The surface this binder covers is a mostly helical patch of an ATPase from Sulfolobus islandicus, with nonpolar side chains in the middle and charged ones, many of them basic, around them. The binder is a small helical protein of 86 residues. Every structure and every outcome below comes from a prediction model, and none has been checked by experiment.

Target sequence: MSYYGNLRSLGYTHHRAQDEVTKIARTIILSEFSSLSEIQQVIIKALSIMKQSRWRDLKKVSEGFLRRDIKDWTFNHALKQLINERIILKENEKYSLIDPLYSIVQ

Starting binder sequence: MLSDDQKEEVRAGLRELMRVAGPDLRGILEELLRQVDDGTLDEESVRRAMRQVLAYEDANPDDDGSDVGREVLALLAFIIRLLSSS

Backbone model:
Amino acid sequence: MSYYGNLRSLGYTHHRAQDEVTKIARTIILSEFSSLSEIQQVIIKALSIMKQSRWRDLKKVSEGFLRRDIKDWTFNHALKQLINERIILKENEKYSLIDPLYSIVQ
Amino acid sequence: MLSDDQKEEVRAGLRELMRVAGPDLRGILEELLRQVDDGTLDEESVRRAMRQVLAYEDANPDDDGSDVGREVLALLAFIIRLLSSS
């Protein structure tokens, strides 16, 4: 194997390794997403589209996705869980996704 | 592609909100209604409309017609769900 073949192989090996790490991270994120409750899932989907939103807008969009009303305490519980898991954050009365990889679930 | 029943449900929702919306929100809804009628409505157009409603709300924080804006957002989310179903 020539010097040039070895250098090109090493370069391709690094690109393939990065691609595999990206695929693994995506698989882990999708698995974690599927373990979330239905309400948590639509909150993430809503924020992936809106980027950030106030509580009332986020609740209405989530209800739109579900085509049903969500009780305030149920919605607040889902938000609290997502904040505790560090999936979303609340800053200046607006909610947004912490991890941009969660935008892939939209 | 929306079914005929889904198109009628979306048209009814859009028309209902257009009756109570101010000019800026009504303009957004009218464009979506045109797209339903043209058969050109797609998920990206509805996502853009949702961001337009949010931008309108950010630019008009004293507009207490925000209940209408939130009802528009709920309808748009429902339409996105319909368009992404197979």
């Amino acid at each position: 194997m020539s010097y040039y073949g070895n250098l090109r192989s090493l370069g391709y090996t690094h690109h393939r390794a990065q691609d595999e790490v990206t695929k693994i991270a995506r698989t882990i994120i999708l698995s974690e997403f599927s373990s979330l409750s239905e309400i948590q899932q639509v909150i993430i989907k809503a924020l992936s589209i809106m980027k950030q939103s106030r509580w009332r807008d986020l609740k209405k969009v989530s209800e739109g996705f579900l085509r049903r009303d969500i009780k305030d305490w149920t919605f607040n519980h889902a938000l609290k869980q997502l904040i505790n898991e560090r999936i979303i954050l609340k800053e200046n009365e607006k909610y947004s996704l912490i991890d941009p990889l969660y935008s892939i679930v939209q | 592609m929306l079914s005929d029943d889904q198109k009628e449900e979306v048209r009814a929702g859009l028309r209902e909100l257009m009756r109570v919306a101010g000019p800026d929100l009504r303009g957004i809804l009218e464009e979506l209604l045109r797209q339903v009628d043209d058969g050109t409505l797609d998920e990206e157009s509805v996502r853009r409309a949702m961001r337009q409603v949010l931008a309108y709300e950010d630019a008009n924080p004293d507009d207490d017609g925000s209940d209408v804006g939130r009802e528009v957002l709920a309808l748009l989310a429902f339409i996105i769900r319909l368009l992404s179903s197979s």

On the target, I49, M50, V61 and F65 supply the nonpolar surface, while R56, K60, R67 and K94 bring positive charge and D57 a negative one. The starting binder meets them mainly with its helices 3 and 4. Binder A77 sits against target V61, G64 and F65, and binder I80 against F65. Around them, binder E9 (helix 1) pairs with target R67, binder E71 with K60, and binder R81 hydrogen-bonds to the backbone of F65 and L66. This starting binder is the first running best, and each design below changes whichever running best stands at that point.

How would E57D on helix 3 and A77D on helix 4, made together, change the interaction with the target?

Prediction: they would weaken it. Binder E57 sits near target D57, like charge facing like, and E57D keeps that charge. A77 packs on V61, G64 and F65, where A77D brings a charge to a largely nonpolar spot, a likely problem. The model finds no reliable placement for the new side chains, and the pair can't be separated. The running best stays.

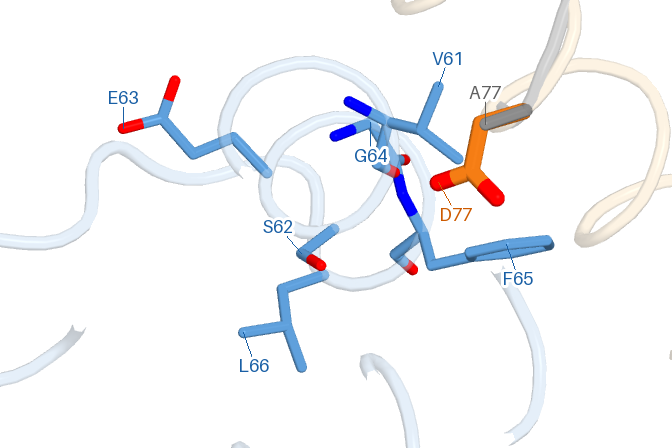
Close-up of A77D laid onto the earlier pose, with the old side chain gray, the new one orange and target residues V61, S62, E63, G64, F65 and L66 blue. In every panel, a dashed line is a polar contact in that particular model; the discussion ignores those that don't recur across predictions.

Would one anticipate the E71L, I80A variant, changed twice on helix 4, to bind the target less well than the running best?

Prediction: yes, weaker binding is anticipated. E71 forms a salt bridge with target K60, and leucine has no charge to offer that lysine. I80 packs on target F65, and alanine is smaller. Either loss could contribute, but the new contacts can't be read with confidence. Neither change is kept.

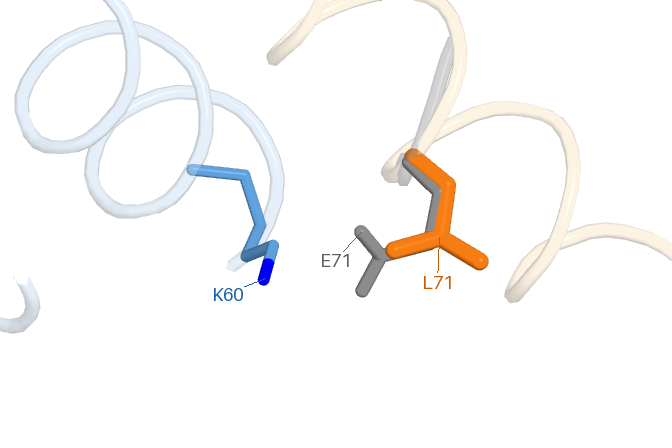
Close-up of E71L laid onto the earlier pose, with target residue K60.

Are E9G on helix 1 and A77Q on helix 4 together gain-of-affinity substitutions?

Prediction: no, they reduce affinity. E9 holds a salt bridge with target R67, which glycine, having no side chain, can't make. At 77, a small nonpolar residue against V61, G64 and F65 becomes a larger polar one. Both look unfavorable, though the design doesn't say which matters more. The running best is unchanged.

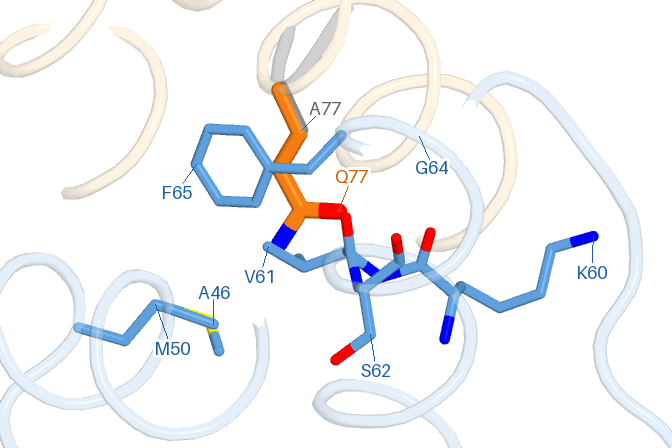
Close-up of A77Q laid onto the earlier pose, with target residues A46, M50, K60, V61, S62, G64 and F65.

Does the E57D, E71Y variant, changed on helices 3 and 4, bind the target less well than the running best?

Prediction: yes, less well. E57D again keeps the negative charge near target D57. E71Y replaces the partner of K60 with an aromatic side chain that is neutral, so the lost charge pairing may be part of the cost. The modelled interface is too uncertain to show what replaces it, and the design is set aside.

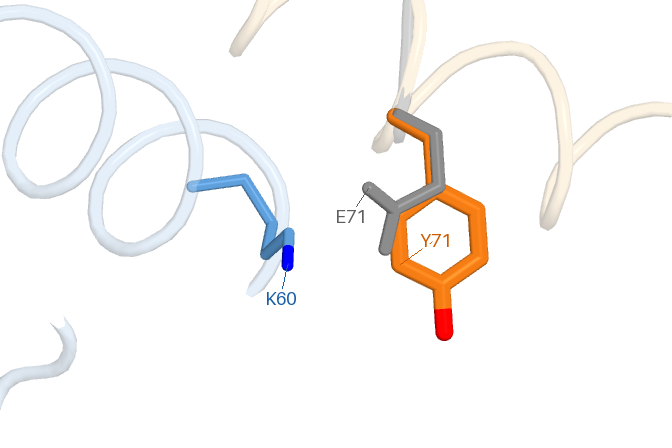
Close-up of E71Y laid onto the earlier pose, with target residue K60.

Any binding benefit from D63P, in the loop between helices 3 and 4?

Prediction: none. It's a liability. D63 has no steady contact with the target, and the model gives no trustworthy position for P63 there. The contacts therefore don't explain the result. The running best still has D63.

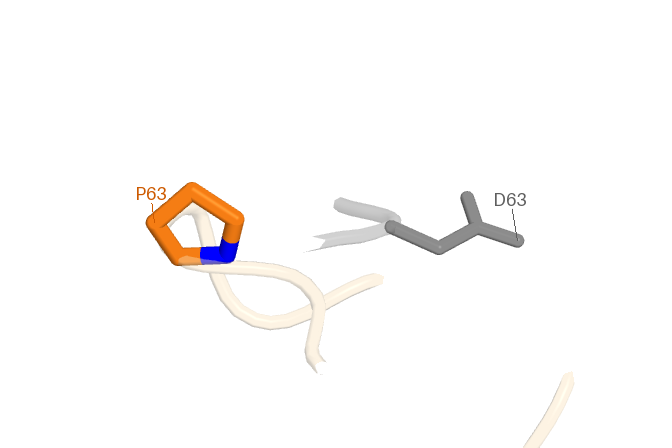
Close-up of D63P laid onto the earlier pose, where no target residue is close enough to be drawn.

Should R81I, near the end of helix 4, be considered a gain-of-binding variant?

Prediction: no, it loses binding. The R81 side chain hydrogen-bonds to the backbone of target F65 and L66 and also lies against F65. Isoleucine is nonpolar and can't make those side-chain hydrogen bonds, which probably accounts for some of the loss. As the only change here, it carries the result alone. R81 stays.

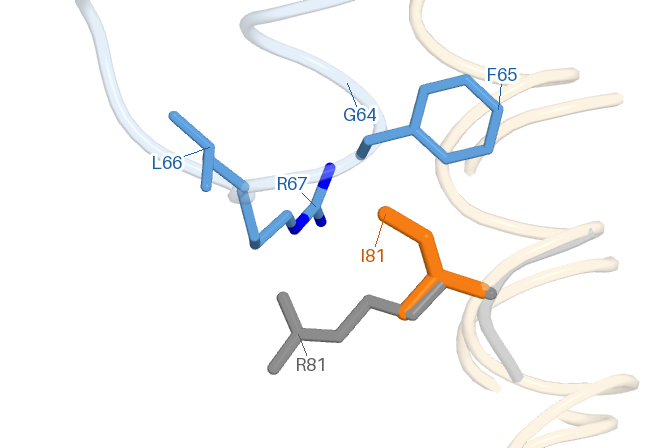
Close-up of R81I laid onto the earlier pose, with target residues G64, F65, L66 and R67.

How would A77S, a small change on helix 4, alter the interaction with the target?

Prediction: it would weaken it. Alanine and serine are close in size, but serine is polar, and A77 faces V61, G64 and F65. Polarity is thus a plausible culprit, and this time no second change clouds the reading. The interface is again modelled without confidence, and A77 is retained.

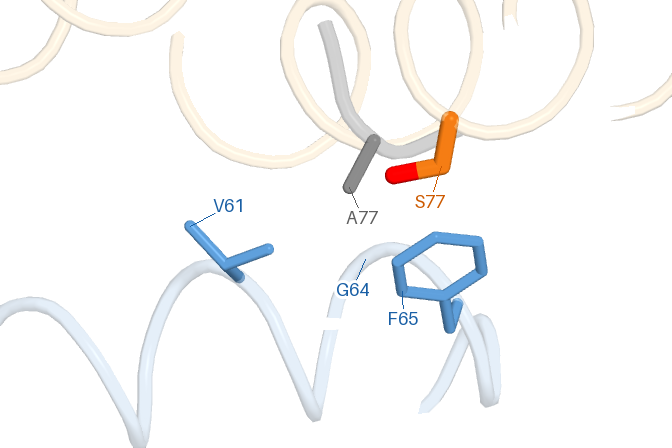
Close-up of A77S, with target residues V61, G64 and F65.

Would one anticipate the D67E, F78Y variant, both changes on helix 4, to bind the target less well than the running best?

Prediction: no; one would anticipate better binding. Yet the contacts hardly explain why. Residue 67 of the binder has no steady target contact before or after, and its charge is kept. Residue 78 packs on target R67 as phenylalanine and still does as tyrosine. Binder R70 even loses its salt bridge with target D57. Both changes are carried forward, with the credit unassigned.

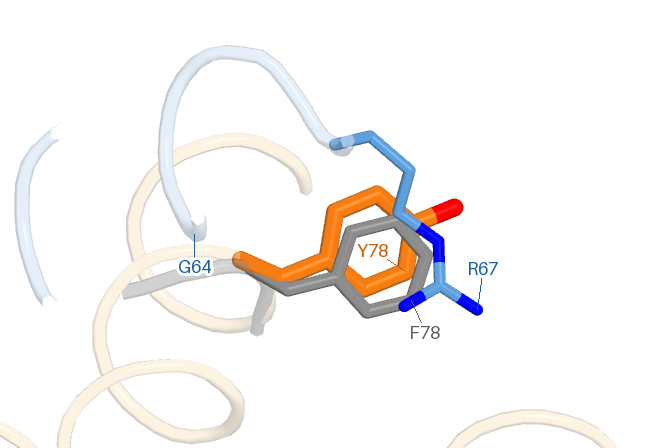
Close-up of F78Y, with target residues G64 and R67.

Is the pair E9D (helix 1) and E71Q (helix 4) a gain-of-affinity combination?

Prediction: no, it reduces affinity, and by a large margin. E9D keeps the charge that pairs with target R67 but on a shorter side chain. E71Q is similar in size but neutral, so it can't keep the salt bridge with K60. That lost charge may matter, though the two changes are not told apart and no dependable pose emerges. The running best remains.

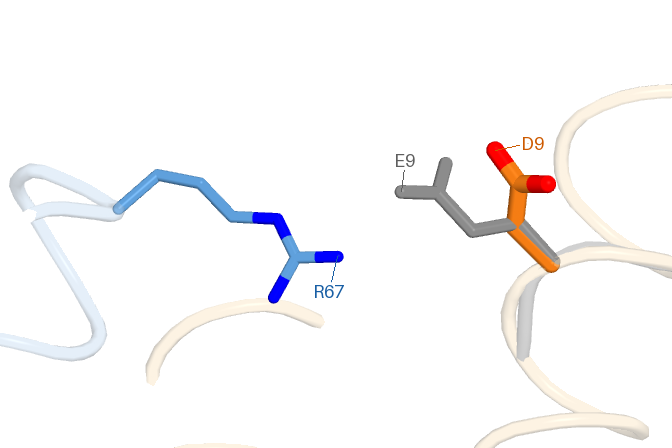
Close-up of E9D laid onto the earlier pose, with target residue R67.

Does the S84E variant, changed near the binder's C-terminal end, bind the target less well than the running best?

Prediction: no, it binds far better. S84 has no steady contact with the target, whereas E84 forms a salt bridge with target K45. Placing a negative charge by a lysine is a likely reason for the gain, and this is the only change. Binder D58 also gains a salt bridge with target K94. S84E joins the running best.

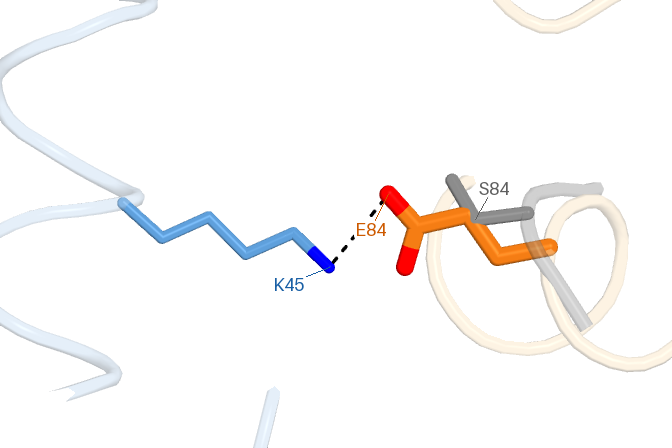
Close-up of S84E, with target residue K45.

Any binding benefit from A74L with I80V, both on helix 4?

Prediction: none. Together they're a serious liability. A74 packs on target K60, and leucine is much bulkier. I80 packs on F65, and valine is slightly smaller. A poorer fit is a reasonable inference, but the model settles on no clear arrangement, and the blame can't be divided. Both originals stay.

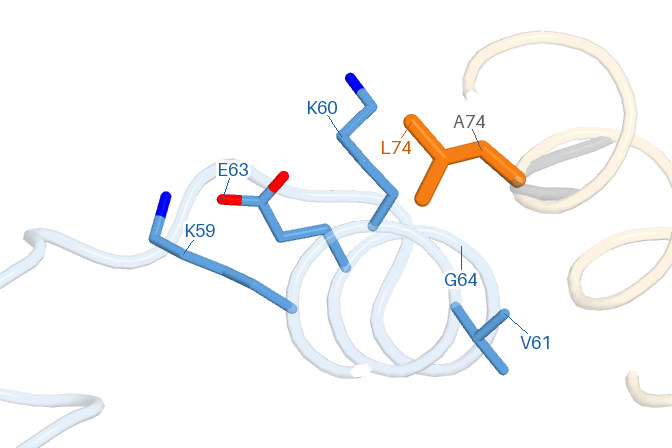
Close-up of A74L laid onto the earlier pose, with target residues K59, K60, V61, E63 and G64.

Should R47A on helix 3, combined with D63P in the loop, be considered a gain-of-binding variant?

Prediction: no, binding is neutral. R47 packs on target I49, and the shorter A47 has only marginal contact with it. Residue 63 touches nothing steadily in either form. Losing most of the R47 contact has no visible cost in this pairing, and P63 is tolerated here, unlike in its earlier test on the starting binder. Neither change is carried forward.

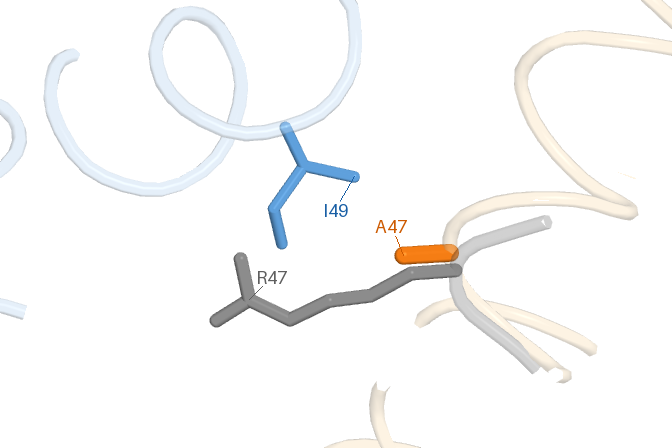
Close-up of R47A, with target residue I49.

How would E9I on helix 1 and R70N on helix 4 change the interaction with the target?

Prediction: they would weaken it greatly. I9 has no steady target contact, so the salt bridge between E9 and target R67 is gone. N70 still packs on target R56 and K60 and gains a hydrogen bond to D57. Binder R47 gains one to Q106, and binder R81 packs on R67. These gains evidently don't rescue the design. The lost charge pair may contribute, but the changes were made together. The running best stands.

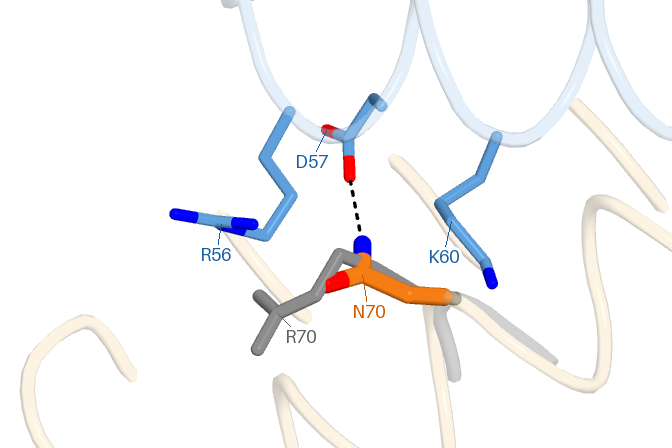
Close-up of R70N, with target residues R56, D57 and K60.

Would one anticipate the E71K, A74V variant, changed twice on helix 4, to bind the target less well than the running best?

Prediction: yes, much weaker binding is anticipated. E71K turns a salt bridge with target K60 into lysine facing lysine, which should repel. A74V adds bulk where alanine packs on that same K60. The charge reversal is an obvious suspect, but it isn't isolated, and the new interface is not confidently resolved. The design is dropped.

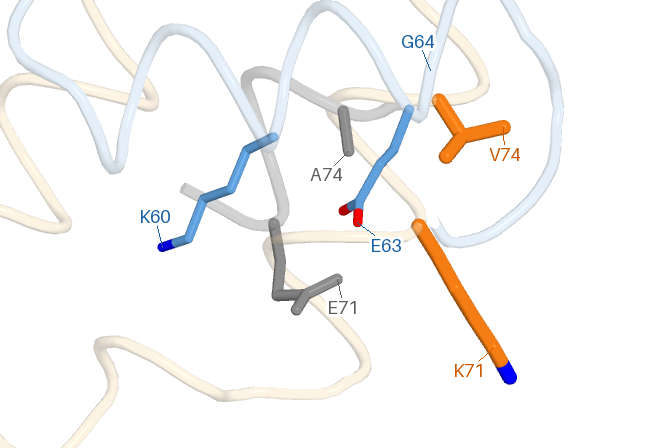
Close-up of A74V and E71K, with target residues K60, E63 and G64.

Is V72I with I79T, both on helix 4, a gain-of-affinity combination?

Prediction: no, affinity is essentially unchanged. Neither position has a steady contact with the target, before or after. That fits a flat result, even though I79T swaps a nonpolar residue for a polar one. The running best keeps V72 and I79.

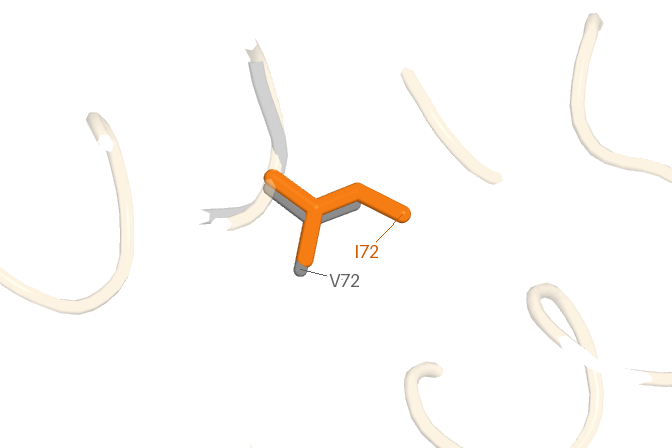
Close-up of V72I, where no target residue is close enough to be drawn.

Does the L73N, R81V variant, changed twice on helix 4, bind the target less well than the running best?

Prediction: yes, far less well. L73 packs on target D57 and V61, and asparagine trades its nonpolar surface for a polar one. R81 hydrogen-bonds to the backbone of F65 and L66, which valine's side chain can't do. The second loss echoes R81I, though here the shares can't be separated. Both originals remain.

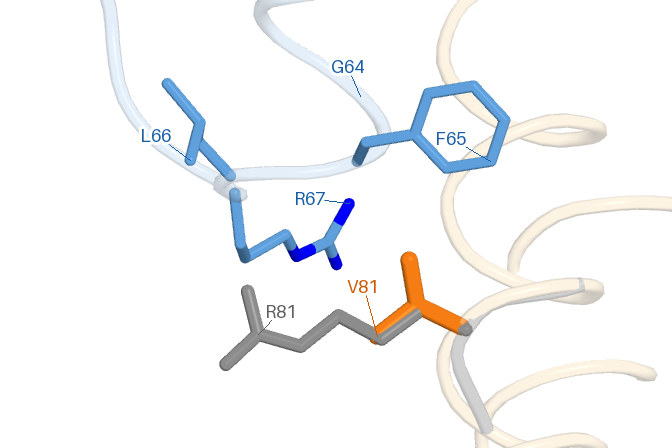
Close-up of R81V laid onto the earlier pose, with target residues G64, F65, L66 and R67.

Any binding benefit from E9Y on helix 1, made alone?

Prediction: none. It's a liability. Y9 still reaches target R67 through a hydrogen bond, but tyrosine is neutral where glutamate formed a salt bridge. Giving up the charge pairing probably costs more than the hydrogen bond returns. E9 is kept.

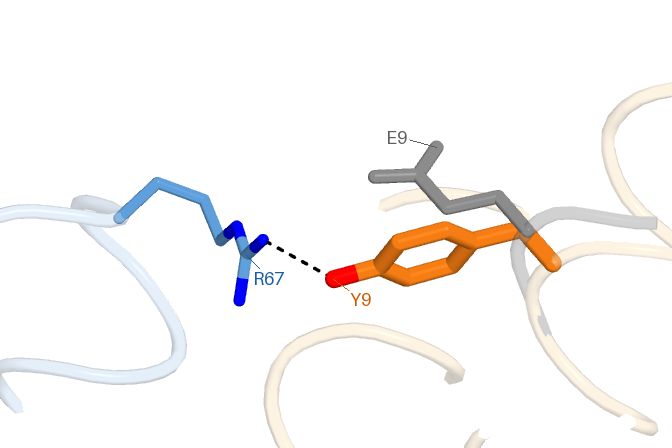
Close-up of E9Y, with target residue R67.

Should G13E on helix 1, together with R47A on helix 3, be considered a gain-of-binding variant?

Prediction: yes, it gains binding. E13 makes no steady contact, and A47 only grazes target I49, so neither new side chain explains the gain directly. Instead the whole pose shifts. Binder M50 now packs on target F65, binder R51 on target M50, and binder L54 on target K60 rather than target M50. The E9 salt bridge with R67 is lost, as is the like-charge approach of binder E57 to target D57. Both changes are carried forward, with the credit shared.

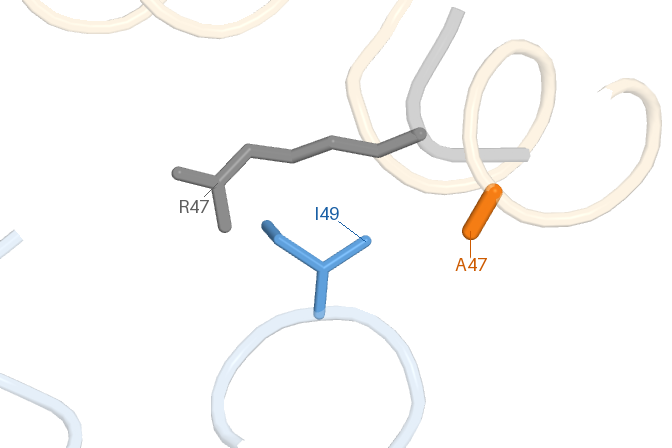
Close-up of R47A, with target residue I49.

How would A47W and E57Y, both on helix 3, change the interaction with the target?

Prediction: they would weaken it greatly. W47 does pack on target I49 and Q106, but Y57 loses the salt bridge that E57 makes with K60 in the running best. The pose shifts again: E9 and E13 gain salt bridges with target R67 and binder L54 packs on target M50, while binder M50 leaves F65, R51 leaves target M50 and L54 leaves D57. Extra aromatic contact evidently doesn't compensate. The lost charge pair may matter, but the changes aren't separated, and neither is kept.

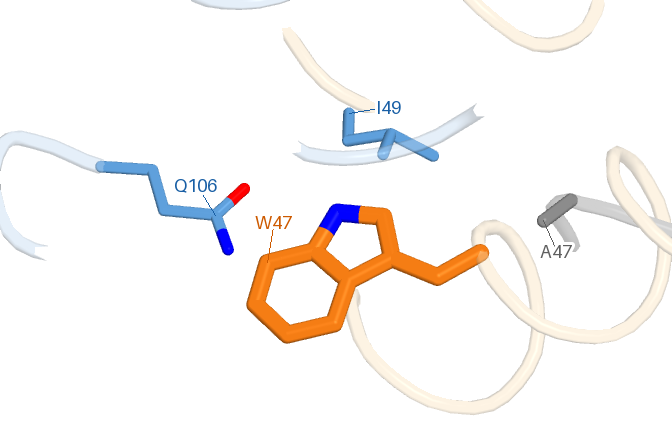
Close-up of A47W, with target residues I49 and Q106.

The overall best is therefore the running best that carries D67E, F78Y, S84E, G13E and R47A, and it is predicted to bind far better than the starting binder.

Final binder sequence: MLSDDQKEEVRAELRELMRVAGPDLRGILEELLRQVDDGTLDEESVARAMRQVLAYEDANPDDDGSEVGREVLALLAYIIRLLESS

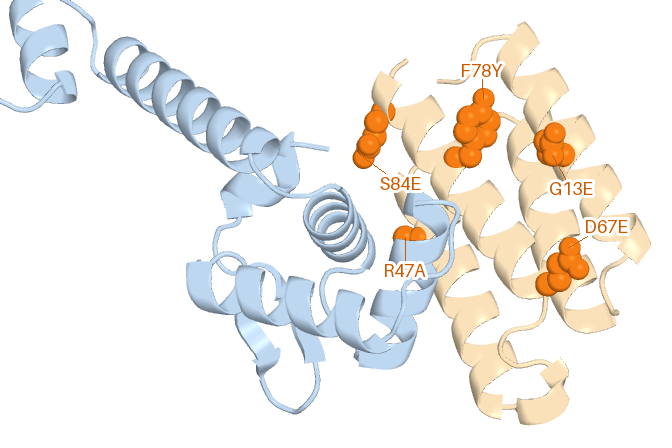
The whole final complex, with the target pale blue, the binder pale orange and the side chains that differ from the start shown as orange spheres.

What does this target want from a binder? The predictions favor a nonpolar center with well-placed charges around it. In the final model, binder M50 packs on target M50, V61 and F65, A77 on G64 and F65, and I80 on I49 and F65. Position 77 should stay small and nonpolar: serine alone is predicted to hurt, and aspartate and glutamine do no better in combinations. Smaller residues at 80 and bulkier ones at 74 also appear only in losing pairs, so keeping I80 and A74 is sensible but less firmly supported.

Around that center, acidic side chains suit the target's basic ones. The clearest case is E84 with K45, a large predicted gain from a single change. E57 pairs with K60, D58 with R56, and D64 with both. Every replacement of E71 falls in a losing pair, which argues for caution there rather than proof. E9 is subtler: E9Y alone is predicted to hurt, yet the later shift in pose improves the prediction while giving up the E9 salt bridge. At 81, arginine is favored for its hydrogen bond to the backbone of F65, and isoleucine alone is a predicted loss.

What to avoid, then, is polarity at 77, a nonpolar residue at 81, and the assumption that more contact means better binding. A47 touches little and sits in the best design, while the pair that brings in W47 fares far worse.